Designing a minibinder against RNA 2',3'-cyclic phosphodiesterase

The starting design is a 68-residue, four-helix minibinder set against RNA 2',3'-cyclic phosphodiesterase from Pseudomonadota. Every structure here is a model, and every verdict on binding is a prediction computed from that model rather than a measurement.

Target sequence: MESKEKETVLRLFFALWPNTVERTALAAWQPPLRESCGGRAMLPDTLHTTLVFVGNVAEHRLETLRLAAQEVSGRGFGLDLTEAHYWGHNHIVYAAPQTVPVQLADLVIDLEHSLRKHRFHFEQRPYKPHVTLLRNAQWSEASLPAMRTVRWRIEDFVLVHSLSDEQGARYEVLARFPLQGGD

Starting binder sequence: MTREERIAYAKELEYQFEYDDGLEDFIRHESPEFVAKLLADAREGARLLADDEGYQRFAAEVEELYNQ

This is the structural model for those sequences.
């Protein structure tokens, strides 16, 4: 007989979420990369770039998390995804920028700072923006094919709830946080 | 590999799986050999990073999913 109340926890992260045009452009990378590396193509509706992985958060702290993210300000910016790469620990192929825009790096730094100020805990390490395109992929000895640059206009960021069910990971956008008008 | 290099490897392993949110998918879909390697690497990292509560939670999740 359980004597302790179980606290509901949510698996949460902050992300950039592409619009339909950007998503379609990213999805177009998947067939030629899969020919090189095998694996499974991620559903286009799941394509995103993580800003901060927060992890398990008690449900009663969700409002504090949302308010911490609202304290972050910044201007919109462009993110150009130009390169395809392979990560060997988790067997993914991903899209990445050649250079991380300073506005993106600053957004992550500011968000991490605000979250830590509100006593959310997560690892600090160099930020490596990516969009997972294939899972269960294998290293290709040949150079990956050149891809058409995806130009992604960043006008907000989102809080995402990661769910797992019998059909795999599912993502639910819980909140959006607008950035100021860009240039 | 030096101790510092082994620690860096362990932290990169945690980062890739957490930032991609792909741990359960990996354990579900990868070969038993690759899953066993992940478990071994996570256990080694847990020994190296005994005082790192975040890493200990990551390693415990790997154990839990592996034993499902």

The binder's first helix lies along the target's Trp87, His89, Asn90, Arg125 and Lys128. Further on, binder Asp20, Asp21 and Asp25 form salt bridges with target Arg135, Arg11 and Arg40 respectively. Each trial makes replacements in the binder and compares the variant with the best design so far, called the reference.

Trial 1. Tyr9 rests on target His89, and Tyr19 on target Tyr127. Imagine changing tyrosine 9 to alanine and tyrosine 19 to aspartate. How would affinity compare?

Result: Predicted affinity is roughly unchanged, and the reference stays. Ala9 only grazes His89, Asp19 lies against target Phe53, and binder Asp20 loses its contacts. Neither ring seems essential in this pose, although the replacements could offset each other.

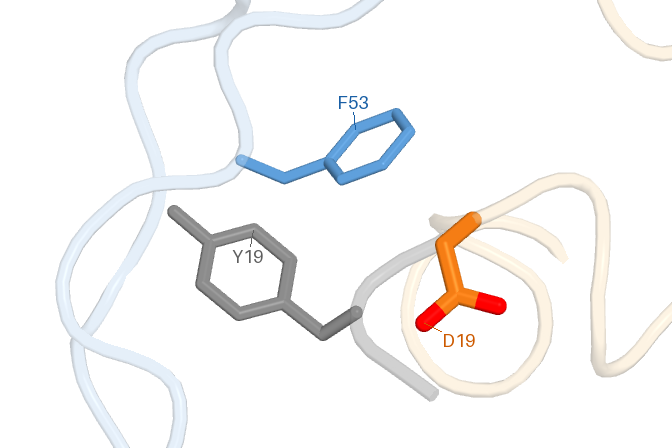
Tyrosine 19 to aspartate near target Phe53, with the old binder laid onto the new pose, the old side chain gray, the new one orange and target residues blue. Only one of the repeated predictions is pictured each time, with dashes for its possible hydrogen bonds; a bond that most other predictions lack is treated as absent in the text.

Trial 2. Tyr15 lies against target Trp87, Arg125 and Lys128 and hydrogen-bonds to the Lys128 backbone, while Phe34 touches target His91. If we changed tyrosine 15 to arginine and phenylalanine 34 to lysine, would binding suffer?

Result: Yes, binding is predicted to suffer. Lys34 still reaches His91, but Arg15 merely brushes Trp87 and Lys128. Losing a ring and adding positive charge at this basic patch plausibly costs something, though Lys34 may share the blame.

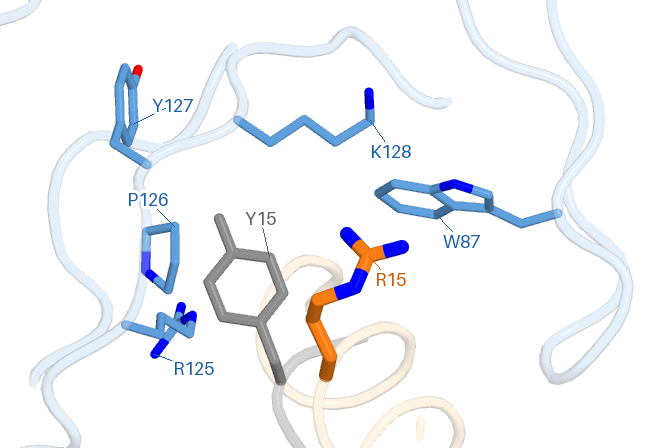
Tyrosine 15 to arginine, with target Trp87, Arg125 and Lys128.

Trial 3. Glu30, in a loop, touches and hydrogen-bonds to target His91 and Asn136. Would changing glutamate 30 to isoleucine hurt how the binder sticks?

Result: Yes, it is predicted to hurt badly. Ile30 keeps only a contact with His91, and the pose shifts. A hydrocarbon side chain cannot accept hydrogen bonds, which probably help hold this loop in place.

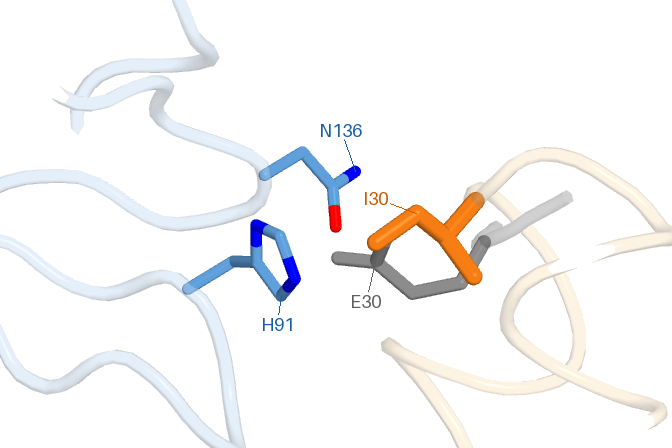
Glutamate 30 to isoleucine, with target His91 and Asn136.

Trial 4. Asp21 pairs with target Arg11, hydrogen-bonds to target Ser162 and rests on target Phe53. Imagine changing only aspartate 21 to isoleucine. How would affinity compare?

Result: Predicted affinity is far lower, and the model finds no reliable placement for the binder. Isoleucine supplies neither the charge nor the hydrogen bond, suggesting that Asp21 is a polar anchor.

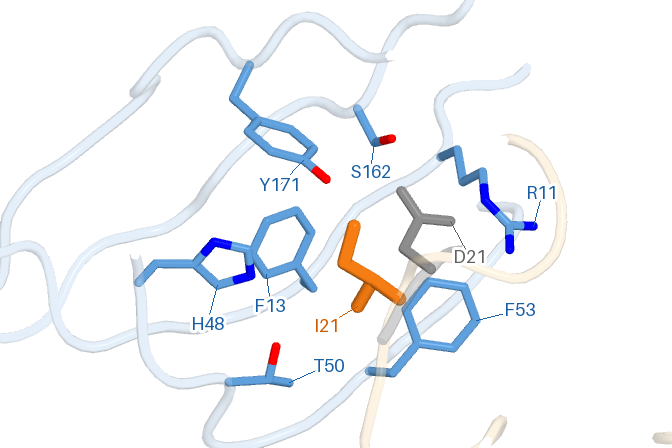
Aspartate 21 to isoleucine, with target Arg11, Phe53 and Ser162 among the surrounding residues.

Trial 5. Leu13 sits against target His89, while Asp25 pairs with target Arg40 and touches target Arg135. If we changed leucine 13 to isoleucine and aspartate 25 to asparagine, would binding suffer?

Result: Yes, predicted binding suffers greatly, and no dependable pose emerges. Asparagine removes a negative charge beside arginines, and isoleucine branches closer to the helix backbone. Either could matter.

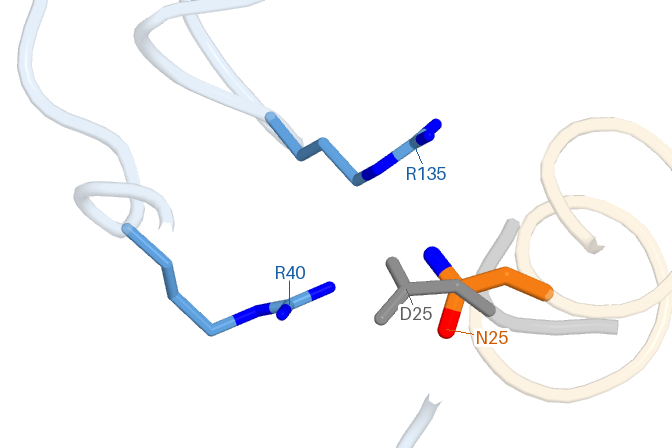
Aspartate 25 to asparagine, with target Arg40 and Arg135.

Trial 6. Leu13 touches target His89, while Tyr55, in the fourth helix, has no lasting target contact. Would changing leucine 13 to methionine and tyrosine 55 to glutamate hurt binding?

Result: Yes, a large loss is predicted, with the binder's placement uncertain. Methionine may fit less well, or a charge at position 55 may disturb the binder's own fold.

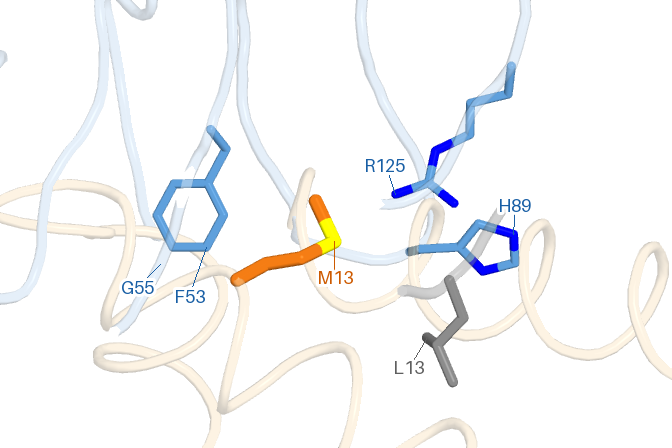
Leucine 13 to methionine, with the variant laid onto the earlier pose and target Phe53, His89 and Arg125 drawn.

Trial 7. Glu18 forms a salt bridge with target Arg125, while binder Arg47 and Glu53 make no regular target contact. Imagine changing glutamate 18 to valine, arginine 47 to glutamate and glutamate 53 to proline. How would affinity compare?

Result: Predicted affinity is higher, and all three replacements enter the reference. Val18 settles against target Phe53, while Glu47 and Pro53 stay off the interface. A hydrophobic contact may be worth more here than the salt bridge, but the other replacements could contribute through the fold.

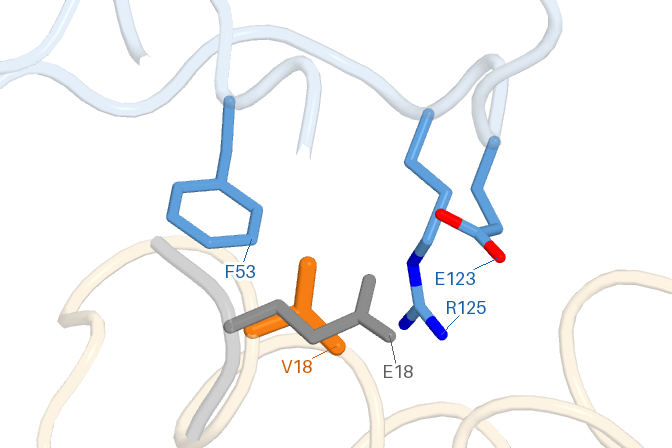
Glutamate 18 to valine, with target Phe53, Glu123 and Arg125.

Trial 8. Glu12 touches target His89 and pairs with target Lys128, while Tyr19 now only skims target Thr50, Leu51 and His130. If we changed glutamate 12 to tyrosine and tyrosine 19 to serine, would binding suffer?

Result: Yes, weaker binding is predicted. Both new side chains make only glancing contacts. The lost salt bridge is a plausible cause, since position 19 gave up its ring in trial 1 without a net cost.

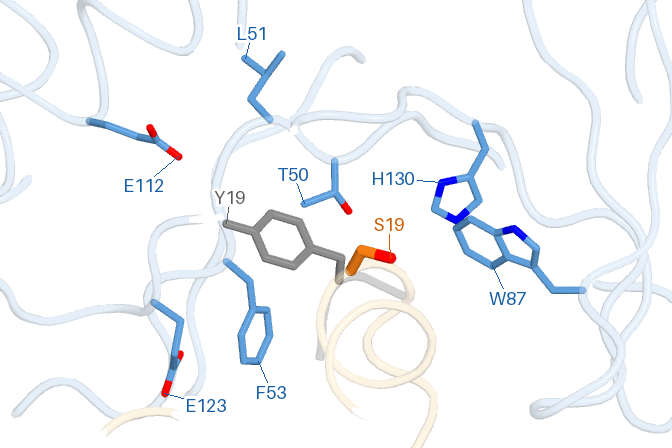
Tyrosine 19 to serine, with target Thr50, Leu51, Trp87 and His130 among its neighbours.

Trial 9. Gln16 touches target Trp87, His89 and Asn90 and hydrogen-bonds to the backbone of the latter two, while Gly54 hardly reaches target Glu123. Would changing glutamine 16 to valine and glycine 54 to histidine hurt binding?

Result: No, it is predicted to help, and both replacements join the reference. Val16 rests on Trp87 and Asn90 without those hydrogen bonds. His54 lies against target His121, Phe122 and Glu123, and binder Asp52 gains a salt bridge with target Arg125. The histidine plausibly fills space that glycine leaves empty.

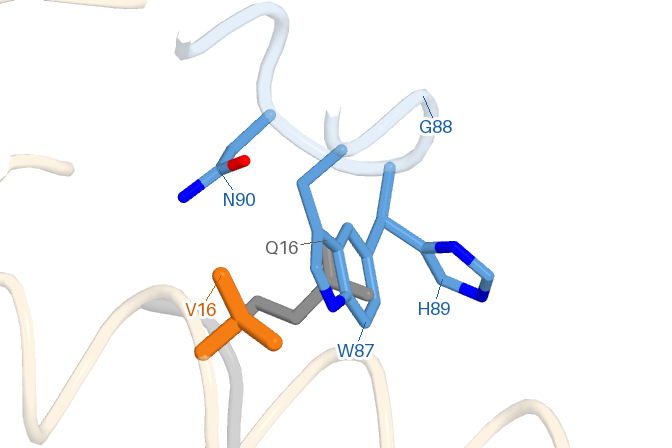
Glutamine 16 to valine, with target Trp87, His89 and Asn90.

Trial 10. Val16 touches target Trp87 and Asn90. Imagine reverting valine 16 to glutamine while keeping His54. How would affinity compare?

Result: Predicted affinity is comparable, so Val16 stays. Gln16 recovers its hydrogen bond to the target His89 backbone, but binder Asp52 loses its salt bridge. Since either residue serves at position 16, His54 probably accounts for the gain in trial 9.

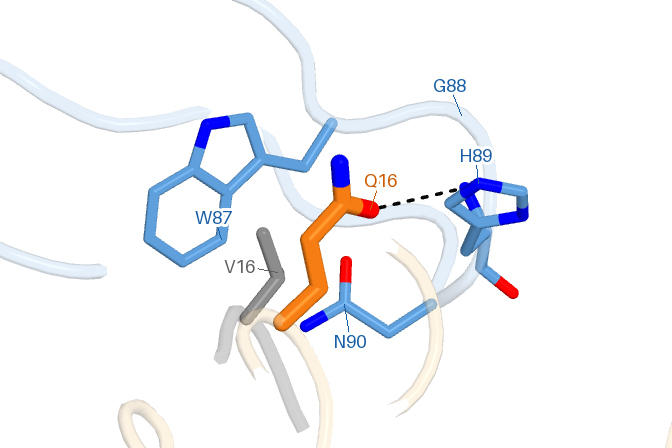
Valine 16 to glutamine, with target Trp87, His89 and Asn90.

Trial 11. Tyr55 has no persistent contact with the target. If we changed tyrosine 55 to phenylalanine, would binding suffer?

Result: No, binding is predicted to improve, and Phe55 enters the reference. It too stays off the target, but binder Asp25 gains a salt bridge with target Arg135, and binder Glu24 meets target Asp165 and approaches the like-charged Glu166. The effect appears indirect. A more hydrophobic ring may settle the binder's helices, which would also fit the loss in trial 6.

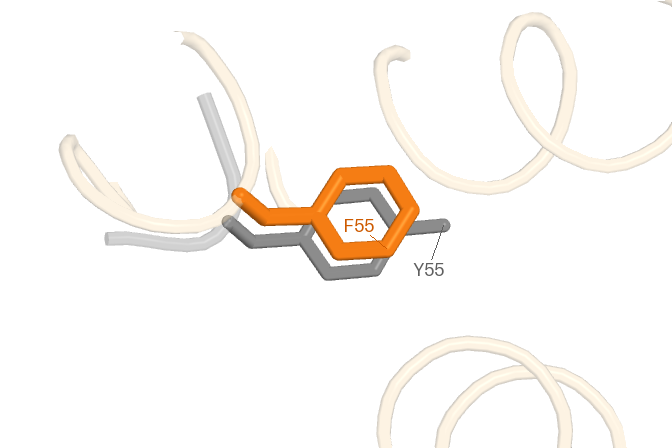
Tyrosine 55 to phenylalanine, with no target residue close enough to draw.

Trial 12. Glu14 pairs with target Arg125, while Tyr15 lies against that arginine and target Lys128, hydrogen-bonding to the lysine's backbone. Would changing glutamate 14 to tryptophan and tyrosine 15 to aspartate hurt binding?

Result: Yes, it is predicted to hurt severely. Trp14 touches target Glu123 and Arg125, and Asp15 takes over the salt bridge but leaves Lys128. Together with trial 2, this suggests that neither charge substitutes for the ring at position 15, though neither trial tests it alone.

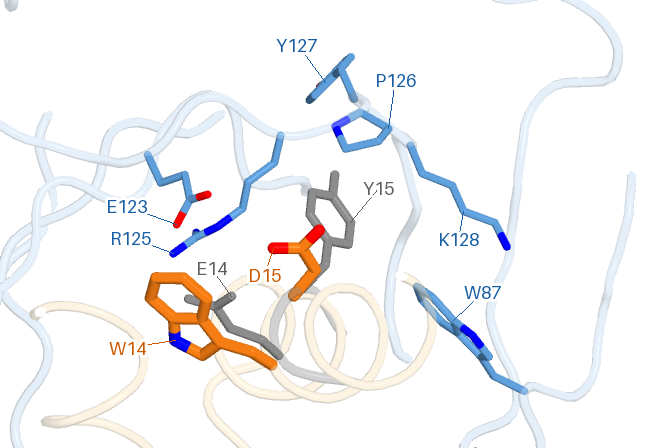
Tyrosine 15 to aspartate and glutamate 14 to tryptophan, with target Trp87, Glu123, Arg125 and Lys128.

Trial 13. Tyr9, Glu12 and Phe17 all touch target His89. Glu12 also bonds with target Trp87 and Lys128, and Phe17 reaches target Asn90. Imagine changing tyrosine 9 to asparagine, glutamate 12 to lysine and phenylalanine 17 to alanine. How would affinity compare?

Result: Predicted affinity is much lower, with no trustworthy pose. The variant removes rings around His89 and puts a positive charge where Lys128 had a negative partner. Any of these could contribute.

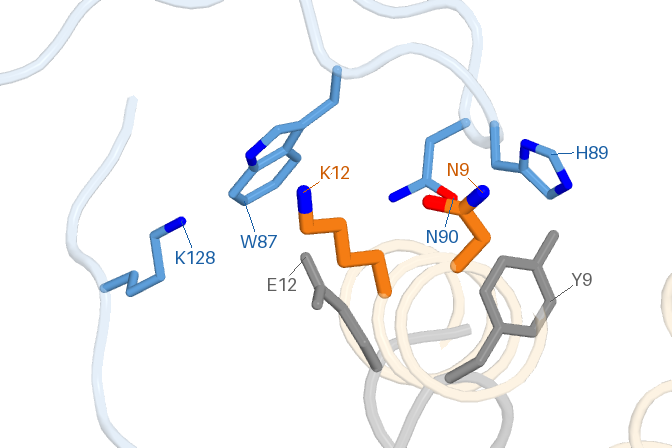
Glutamate 12 to lysine and tyrosine 9 to asparagine, with target Trp87, His89, Asn90 and Lys128.

Trial 14. Binder Lys11 lies against target Arg125. If we changed lysine 11 to phenylalanine, would binding suffer?

Result: Yes, predicted binding declines. Phe11 still touches Arg125, but binder Glu14 comes close to the like-charged target Glu123. Binder Glu12 and Tyr19 also lose hydrogen bonds to target Trp87 and the target Phe53 backbone, respectively. The rigid ring may nudge the helix out of position.

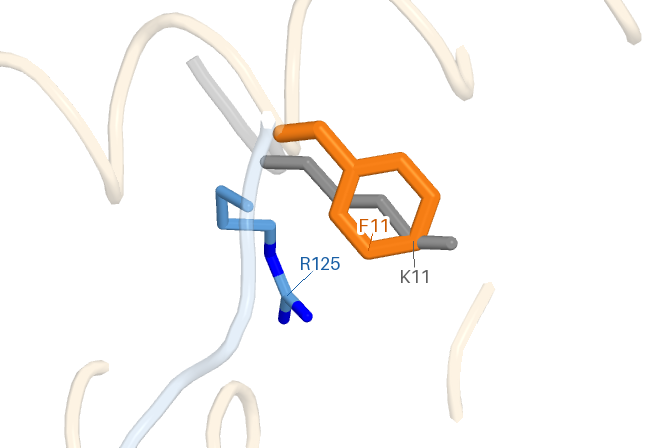
Lysine 11 to phenylalanine, with target Arg125.

Trial 15. Binder Lys11 remains against target Arg125 in the reference. Would changing lysine 11 to tyrosine hurt binding?

Result: Yes, it is predicted to hurt. Tyr11 keeps that contact, but binder Glu14 again approaches target Glu123, and binder Tyr19 loses the same hydrogen bond. A hydroxyl does not rescue the ring, so lysine's flexibility or charge may be what suits this position.

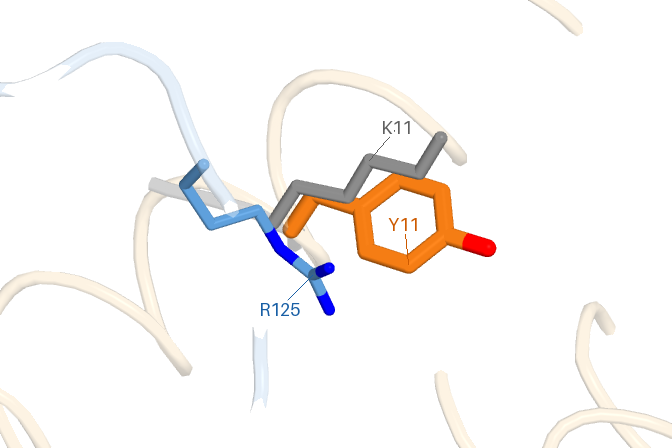
Lysine 11 to tyrosine, with target Arg125.

Trial 16. Tyr19 now lies against target Thr50, Val52 and Phe53, hydrogen-bonding to the Phe53 backbone. Asp20 bonds with target Thr132 and Arg135, and Glu30 bonds with target His91 and touches target Asn136. Imagine changing tyrosine 19 to phenylalanine, aspartate 20 to glutamate and glutamate 30 to serine. How would affinity compare?

Result: Predicted affinity falls sharply. Phe19, lacking a hydroxyl, lies against target Thr50, Tyr127 and His130. Glu20 keeps the Thr132 hydrogen bond but loses the salt bridge, and Ser30 scarcely reaches Asn136. Several polar links vanish together, and trial 3 makes the loss of Glu30 a likely contributor.

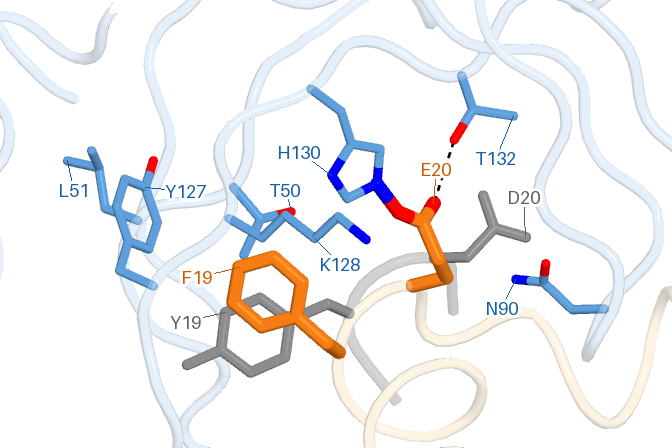
Tyrosine 19 to phenylalanine and aspartate 20 to glutamate, with target Thr50, Tyr127, His130 and Thr132.

Trial 17. Leu13 rests on target His89. If we changed only leucine 13 to isoleucine, would binding suffer?

Result: Yes, binding is predicted to weaken. Ile13 still touches His89, but binder Glu12 loses its hydrogen bond to target Trp87, and binder Asp52 its salt bridge with target Arg125. Since the side chains are isomers, shape or helix preference probably matters. The larger loss in trial 5 hints at an added cost from Asn25, although the reference was different.

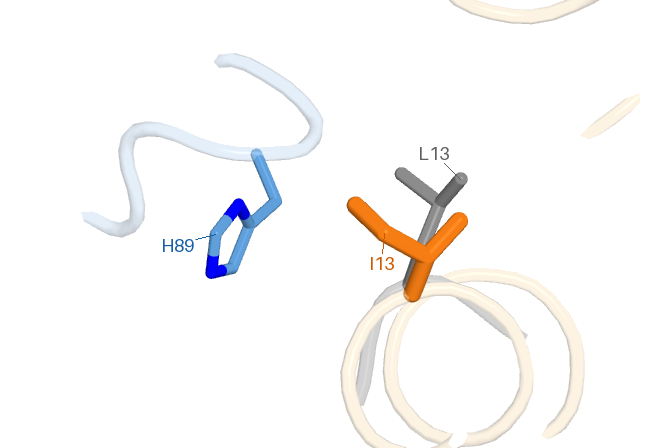
Leucine 13 to isoleucine, with target His89.

Trial 18. Glu12 contacts target Trp87 and His89 and pairs with target Lys128, while Glu14 pairs with target Arg125. Would changing glutamate 12 to lysine and glutamate 14 to glycine hurt binding?

Result: Yes, a steep loss is predicted, and the model cannot place the binder with confidence. Both acidic partners of this basic patch are gone, and glycine may also loosen the helix.

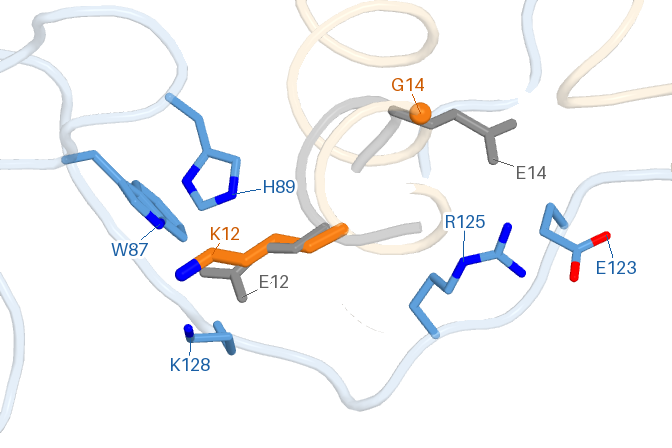
Glutamate 12 to lysine and glutamate 14 to glycine, with the variant laid onto the earlier pose and target Trp87, His89, Arg125 and Lys128 drawn.

The best design overall is the reference from trial 11, carrying Val16, Val18, Glu47, Pro53, His54 and Phe55. It has a confidently modelled interface and is predicted to bind far better than the start.

Final binder sequence: MTREERIAYAKELEYVFVYDDGLEDFIRHESPEFVAKLLADAREGAELLADDPHFQRFAAEVEELYNQ

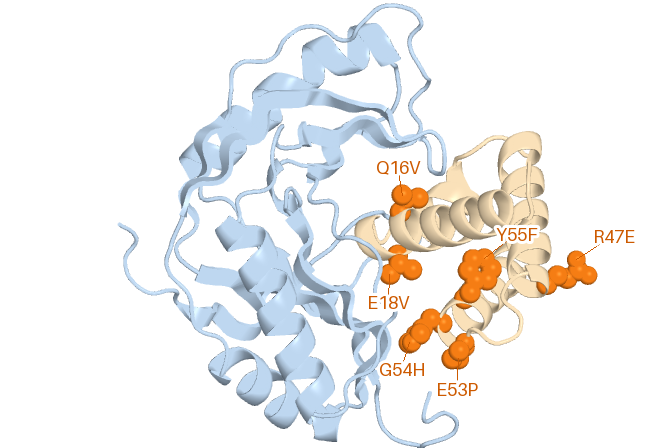
The final complex, with the target pale blue, the binder pale orange and side chains that differ from the start as orange spheres.

What does this target want from a binder? The predictions favor acidic side chains facing its basic residues, with Asp21 at target Arg11 the clearest case. Evidence from combined replacements also supports Glu12 at target Lys128, Glu14 at target Arg125 and Asp25 at target Arg40 and Arg135. Binder Glu30 appears to supply an important hydrogen bond to target His91.

Between these polar anchors, the predictions favor close packing: Leu13 and probably Phe17 against target His89, Tyr15 along target Arg125 and Lys128, Val18 on target Phe53, and His54 against the target loop from His121 to Glu123. Binder position 16 accepts valine or glutamine, and position 55 does best with phenylalanine despite lying off the interface.

The predictions argue against isoleucine at binder positions 13, 21 and 30 and aromatic rings at position 11. Less directly, they warn against lysine at position 12 and either charge at position 15.